# Side-chain substitutions in a minibinder against 5-formyltetrahydrofolate cyclo-ligase

The site considered here, on 5-formyltetrahydrofolate cyclo-ligase from Enterococcus rivorum, places nonpolar side chains among acidic and basic ones. A binder must cover the nonpolar surface without stripping water from charges that it cannot pair. All complexes described were modeled, so the contacts and binding outcomes are predictions rather than measurements.

Target sequence: MDKASARKLGLASLDWLLENQTIKEEKEQVLLDQLFSDSYWKEASSIAVIKPLPFEFNMNKVIEQGWREGKKMLVPCSRKERKLSFYAVYPETTFVSSTYGIDEPVGVTEFFDPIDLIIVPGVVFNQEGYRIGHGGGYYDRYLAQHEGKTCSLVFSEQMQEKWRPEVFDLPVQKLFIK

Starting 69-residue minibinder: MDEEIEQFVEIPGLSEEGKEKLRQKLKDLKKELEEKGIDDPENFFVYAQMLRLLFKYELLQKQKKEKEQ

Backbone model:
């Protein structure tokens, strides 16, 4: 199937998880336990995550755990022309919602140092670690230049094998699937 | 124009006030995508569906709180 069709299926799967919040939360806890016990997490001092939307993986617990462990937690903020910038966030950080419904931090300092781990979002994933995102190409462009580790927290309902990555797409290095 | 937007406002249980609020946000979304030059129909569909799911989430949370009272 083409990417557009696969993306529609992925959004339908996220819609189903939204209607089944108890199942979603149980899967999230299993995935969090897997992440926090993994060397990718344990060895990272700086970790980039997206600020979550309710029908995506709830990354708030990831951010909170990183703060408890003294890690530098970073969130993306998109800018003009599909540039991806990362900002350090703290418990006192204020967020405002964009027109897309995505929260963006206010009054924060852009992080320019190398990032040890990026938790990469997606709507659809395959077993090789390729993903279909929301569009725009923001994460793919950044991943091409990223030298650190990459992973994704994936609901099994987001897995779809019947599509083809584009030539310059990059897979994440590790998938946590439940 | 309204036809492209109207497909996303039908959420079971959403009030007419909620539909109008979602409709306005979808109009704002379309305008923003046009200003950025990324307003192709498939791209609009993805962001519009994400916004629709956010409204659905908020509705379901509101209904859950009402049952707990």

Initially, the binder's third helix ran from target A4, R7 and K8, across a nonpolar patch including L11, L18, P54 and F55, to the acidic D15 and E19. Its second helix met target Y100. Each mutant was made from, and compared with, the best design so far.

## V46I, Q49M and Y57H

For the V46I, Q49M and Y57H mutant, predicted affinity fell relative to the starting design. Each position kept its target partners: R7 and H134 for I46, L11 for M49, and L18 and P54 for H57. These unchanged contacts did not explain the decline, and the substitutions were discarded.

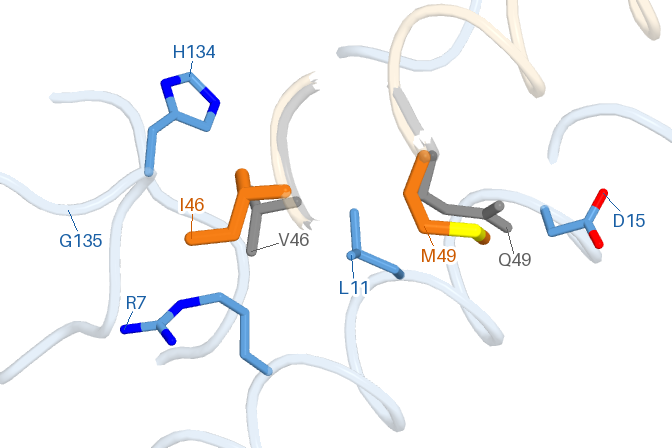
V46I and Q49M near target R7, L11 and H134, with old side chains gray, new ones orange and target residues blue. These views use one predicted model apiece and draw its polar contacts as dashes; a bond that most other predictions lack is treated as absent in the text.

## I38G, V46Q, Y47L and L53M

In terms of predicted binding, I38G, V46Q, Y47L and L53M left the binder on par with the starting design, which was retained. The Q46 amide hydrogen-bonded to target R7 and the H134 backbone, while flexible M53 exchanged target L18 for L11 and L14. Binder positions 29, 36 and 47 lost target Y100, and loop position 38 stayed outside the interface. Gains and losses may have canceled.

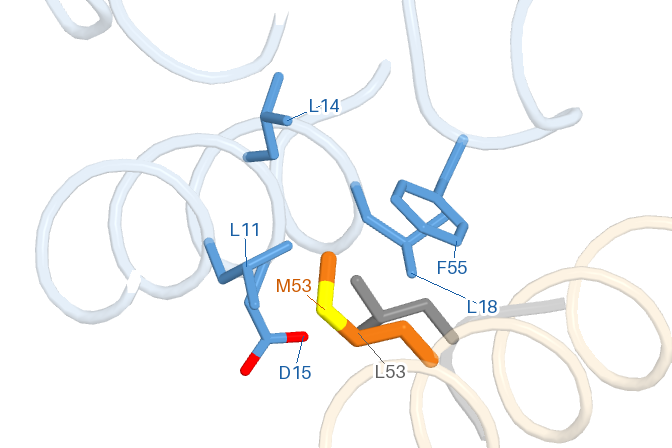
L53M beside target L11, L14, D15, L18 and F55.

## L29Y, M50Y and L60M

Together, L29Y, M50Y and L60M pushed modeled binding downward and were not kept. Y50 added target L11 to the methionine's partners, and M60 remained against target L18, but binder positions 29 and 36 lost target Y100. A rigid, hydroxyl-bearing ring may have suited the largely nonpolar surroundings of position 50 less well than an aliphatic chain.

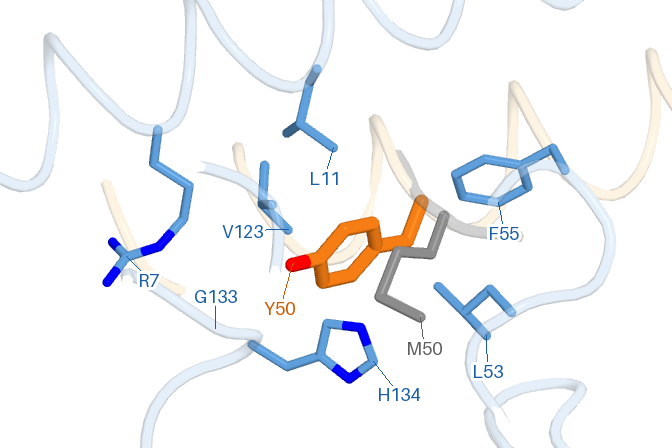
M50Y among target L11, L53, F55 and H134.

## L29A, E32T, F45M and Y57H

In the L29A, E32T, F45M and Y57H mutant, the computed interaction was greatly weakened, so the starting design stood. The shorter A29 and T32 no longer reached target Y100, the hydrogen bond from binder K36 disappeared, and M45 lost the phenylalanine's contact with target K8. H57 gained target F55 as binder M50 lost it. Trimming several edge residues at once may have uncovered too much surface.

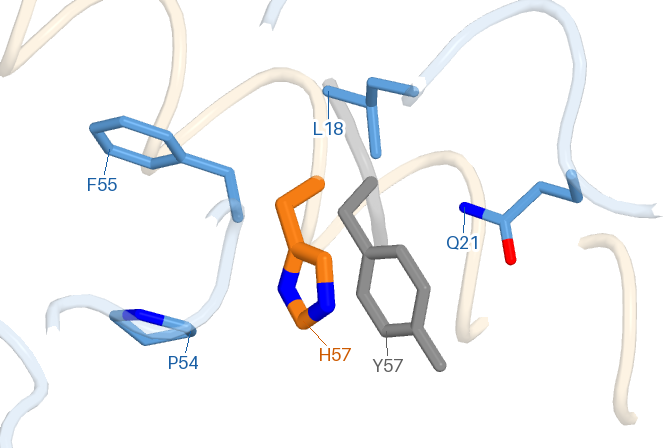
Y57H near target L18, P54 and F55.

## E32G, F45I and L54I

E32G, F45I and L54I were predicted to make the binder neither tighter nor looser, and were not adopted. I54 extended the leucine's contact with target P54 to F55 and Y100, whereas I45 only grazed target K8. Binder positions 29, 32, 36 and 47 all released Y100, suggesting that those contacts were dispensable or were offset by new packing.

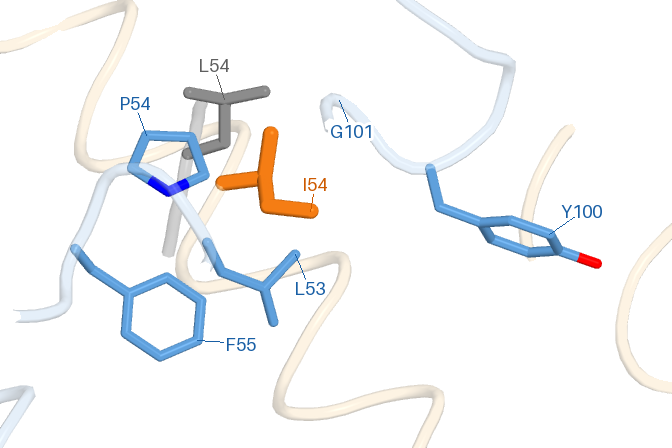
L54I beside target P54, F55 and Y100.

## V46I, Y47F and L53P

With V46I, Y47F and L53P, predicted affinity fell steeply, and the mutant was dropped. It could not be placed reliably on the target. Binder L53 had lain against target D15, L18 and F55; proline, lacking a backbone amide hydrogen, plausibly disrupted the helix there, although its effect was not isolated.

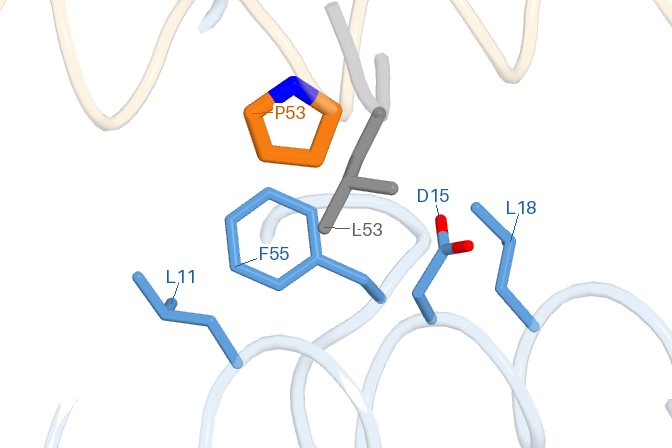
L53P with target L11, D15, L18 and F55.

## L29H, K36E, L53I and Y57L

In modeled binding, L29H, K36E, L53I and Y57L made the binder inferior to the starting design, which remained in place. Neither H29 nor E36 held target Y100. I53 traded target L18 for L11, and binder K56 also lost L18, while L57 kept the tyrosine's partners. Isoleucine branches next to the backbone and may have fitted position 53 less well than leucine or methionine.

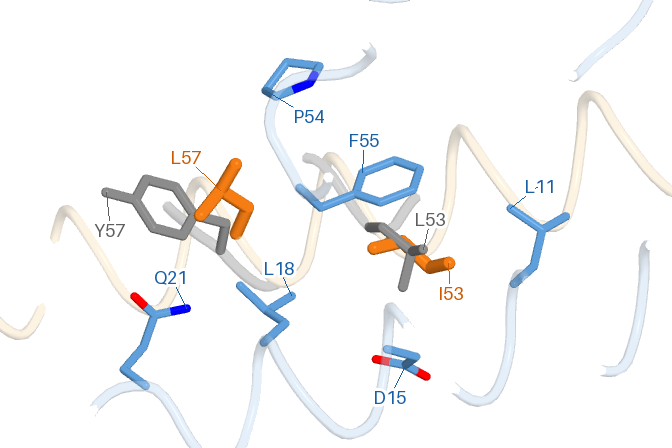
L53I and Y57L near target L11, L18, P54 and F55.

## E32I, M50L and L53E

The combination of E32I, M50L and L53E drove predicted binding sharply downward and was rejected. No dependable bound arrangement emerged. In the earlier geometry, E53 would have placed a carboxylate beside target D15 and the nonpolar L18 and F55, so charge repulsion and the cost of shedding water were plausible causes.

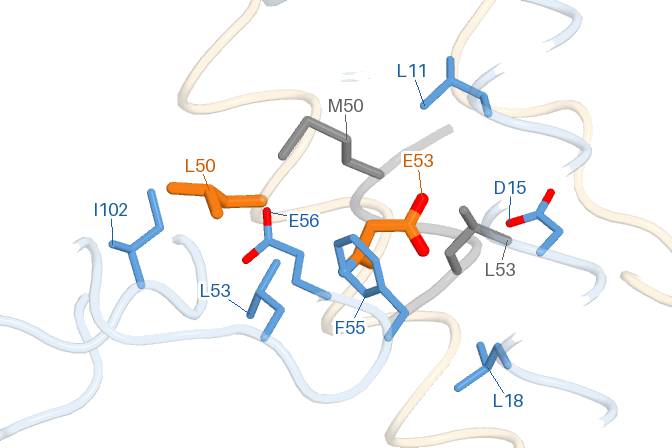
L53E and M50L with target L11, D15, L18 and F55.

## E42V, L54G and L60H

In the E42V, L54G and L60H mutant, the modeled interaction was weakened, and nothing was carried forward. V42 still met target A4, and H60 target L18, but G54 lost target P54 and merely brushed F55. Glycine removes a nonpolar side chain and tends to destabilize helices, and either effect could have contributed.

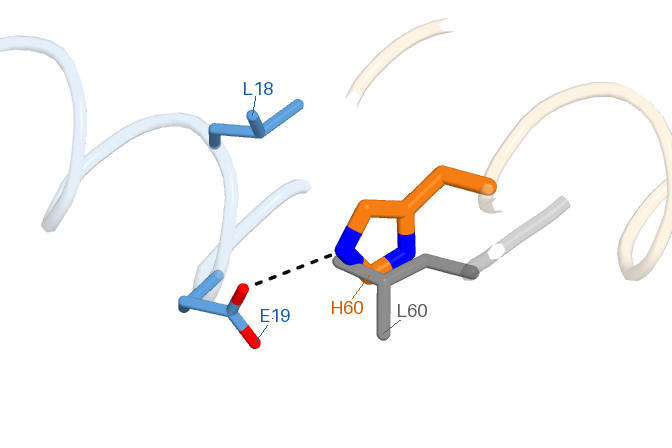
L60H beside target L18 and E19.

## I38N, E42D and M50I

I38N, E42D and M50I gave a predicted tighter binder, which became the best design so far. D42 kept target A4 and formed a salt bridge with K8, despite lying near the target's like-charged D2. I50 exchanged target L53 for L11 while retaining F55 and H134, and N38 made no lasting contact. The new ion pair and compact nonpolar packing may both have helped. Binder L29, K36 and Y47 lost target Y100, again suggesting that these contacts were not essential.

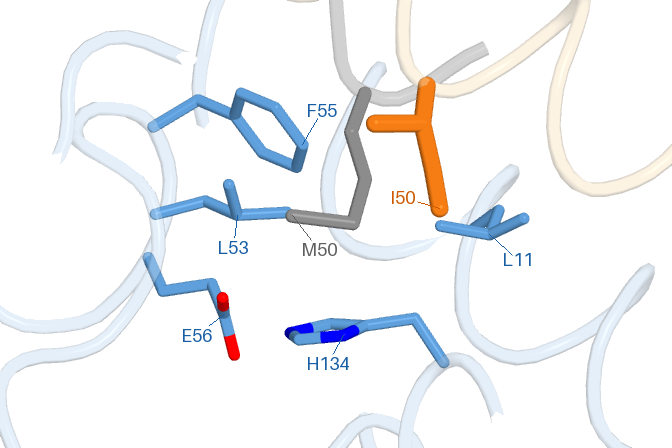
M50I among target L11, L53, F55 and H134.

## D42I, F45W, Q49Y and L53I

For the D42I, F45W, Q49Y and L53I mutant, computed affinity fell far below that of the best design so far, which was kept. Uncharged I42 could not maintain the salt bridge to target K8, and W45 also lost that residue. Y49 reached target K8 and I53 gained target L11, but this packing apparently did not compensate.

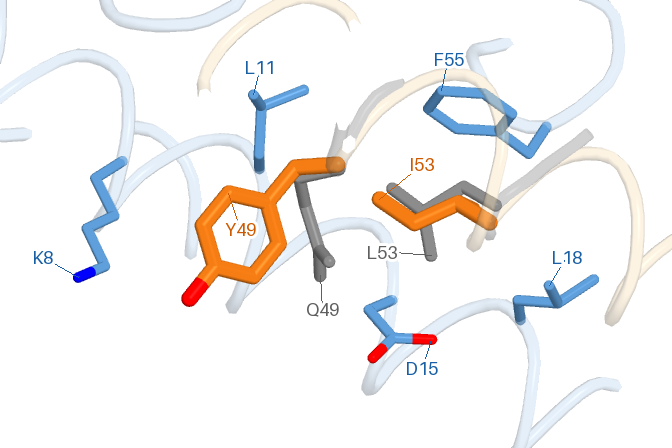
L53I and Q49Y near target K8, L11, D15 and F55.

## Y47A, I50W and K56R

Y47A, I50W and K56R made the binder greatly inferior in predicted binding and were set aside. The modeled complex was too uncertain to assign contacts. Binder Y47 had only skimmed the target, and arginine preserved the charge of K56. Crowding by tryptophan, where I50 had fitted against target L11, F55 and H134, was therefore a reasonable but unproven explanation.

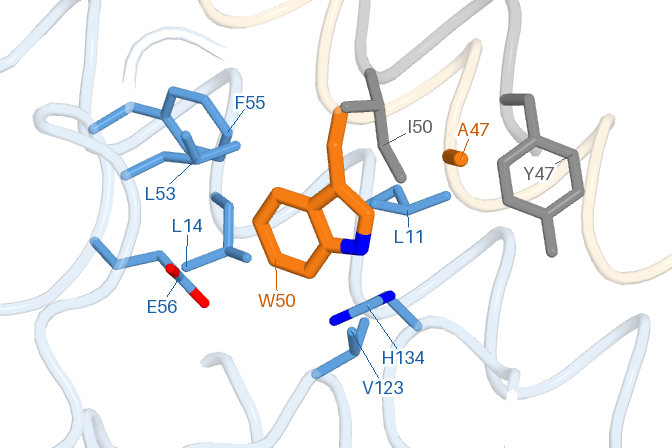
I50W and Y47A with target L11, L53, F55 and H134.

## V46I, Y57H and K67A

V46I, Y57H and K67A pushed predicted binding upward, and all were carried forward. I46, larger than valine by one carbon, reached target A4 as well as R7. H57 kept target L18, P54 and F55 and added a hydrogen bond to the P54 backbone, while position 67 remained off the interface.

V46I and Y57H had earlier accompanied a predicted loss alongside Q49M, without these added contacts. Their value may have depended on the intervening substitutions, or Q49M may have masked it.

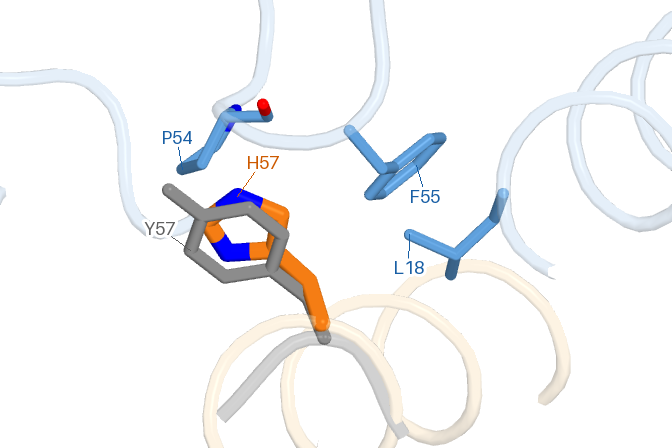
Y57H beside target L18, P54 and F55.

## D39T, N43D, L60I and K64R

In the D39T, N43D, L60I and K64R mutant, the computed interaction was strengthened, making it the best design so far. I60 retained target L18, R64 preserved the lysine's salt bridge with target E25, and both gained contact with target Q21. This broader coverage may have helped, although indirect effects of T39 and D43, neither steadily touching the target, could not be excluded.

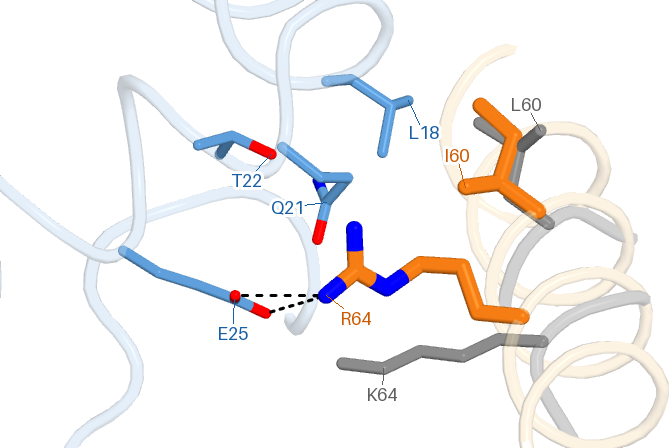
K64R and L60I near target L18, Q21 and E25.

## E4L, L54M and K62Q

E4L, L54M and K62Q yielded a predicted looser binder and were not retained. Binder L54 had spanned target P54, F55 and Y100, whereas M54 met only F55. Binder I50 also lost a contact it had regained with target L53. Because positions 4 and 62 lay outside the interface, poorer packing by the unbranched methionine was the simplest inference.

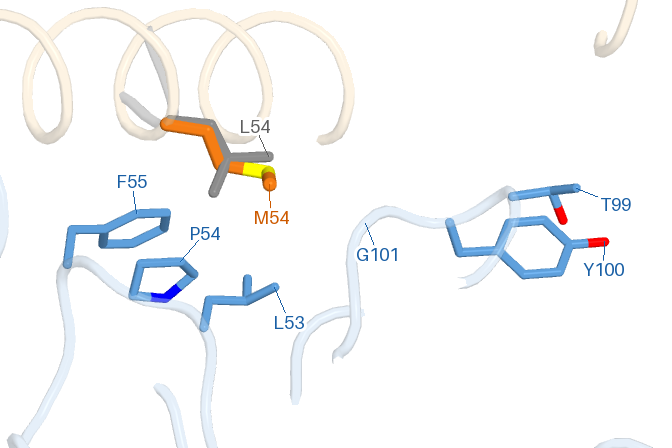
L54M beside target P54, F55 and Y100.

## F45I, K56E and Q61W

With F45I, K56E and Q61W, expected affinity dropped sharply, and the mutant, which had no credible binding geometry, was discarded. Binder K56 had formed salt bridges with target D15 and E19, so reversing its charge probably introduced repulsion. W61 also removed the amide that had hydrogen-bonded to target Q21, and I45 replaced the ring lying against target K8.

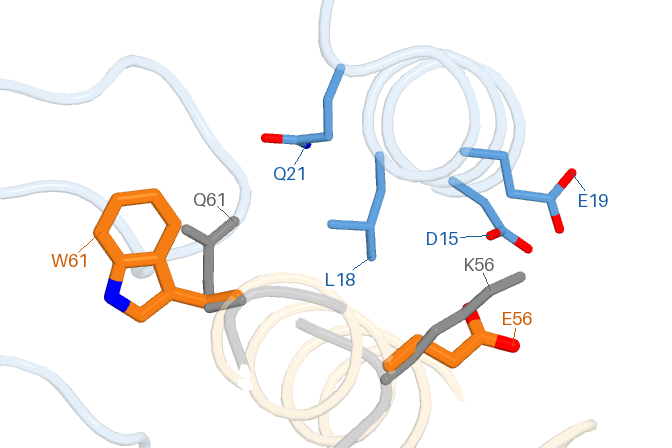
K56E and Q61W, laid onto the earlier design's pose, near target D15, E19 and Q21.

## I46R, L53I and R64K

In predicted binding, I46R, L53I and R64K left the binder far inferior to the best design so far, and they were not kept. The mutant's position on the target was unresolved. R46 would have brought a long, positive side chain toward target R7, a likely repulsion. I53 may have added a packing penalty, whereas K64 had previously paired with target E25.

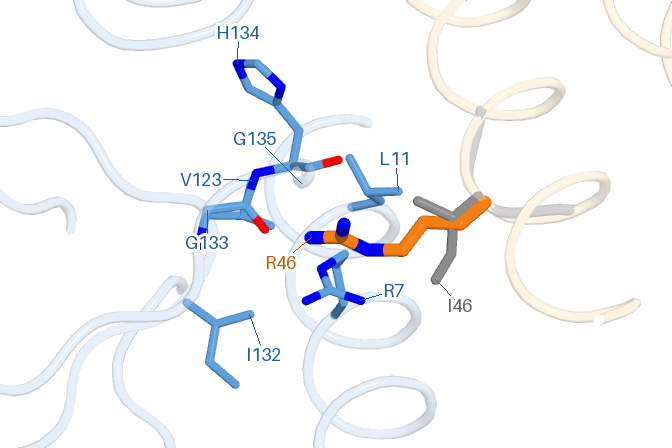
I46R, laid onto the earlier design's pose, near target R7, L11 and H134.

## The combined substitutions

The best design overall carried I38N, D39T, E42D, N43D, V46I, M50I, Y57H, L60I, K64R and K67A. It was predicted to bind far better than the starting design, through a confidently modeled interface.

Final sequence: MDEEIEQFVEIPGLSEEGKEKLRQKLKDLKKELEEKGNTDPDDFFIYAQILRLLFKHELIQKQRKEAEQ

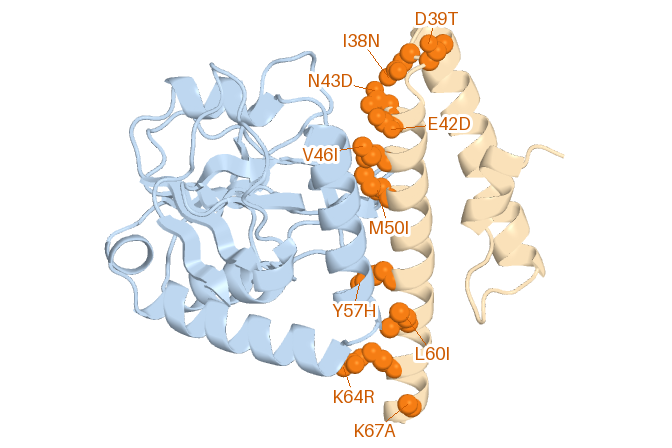
The whole final complex, with the target pale blue, the binder pale orange and side chains differing from the start as orange spheres.

The predictions favored an interface carried by the binder's third helix, although substitutions were always tested in groups and individual preferences remain inferences. Its center called for medium-sized aliphatic residues: I46 against target A4 and R7, I50 and L53 against target L11 and F55, L54 against target P54, F55 and Y100, and I60 against target L18 and Q21. Binder F45 and Q49 covered target K8 and L11, respectively, and H57 combined ring packing with a hydrogen bond to the target P54 backbone.

Around this center, the models favored complementary polar groups: acidic D42 opposite target K8, basic R52 and K56 opposite target D15, with K56 also reaching E19, the Q61 amide at target Q21, and basic R64 at target E25. The second helix's contacts with target Y100 appeared expendable. The predictions argued against mutants carrying bulky aromatics at binder position 50, proline, glutamate or isoleucine at 53, glycine or methionine at 54, nonpolar residues at 42, or charges at 46 and 56 that matched those of their target neighbors.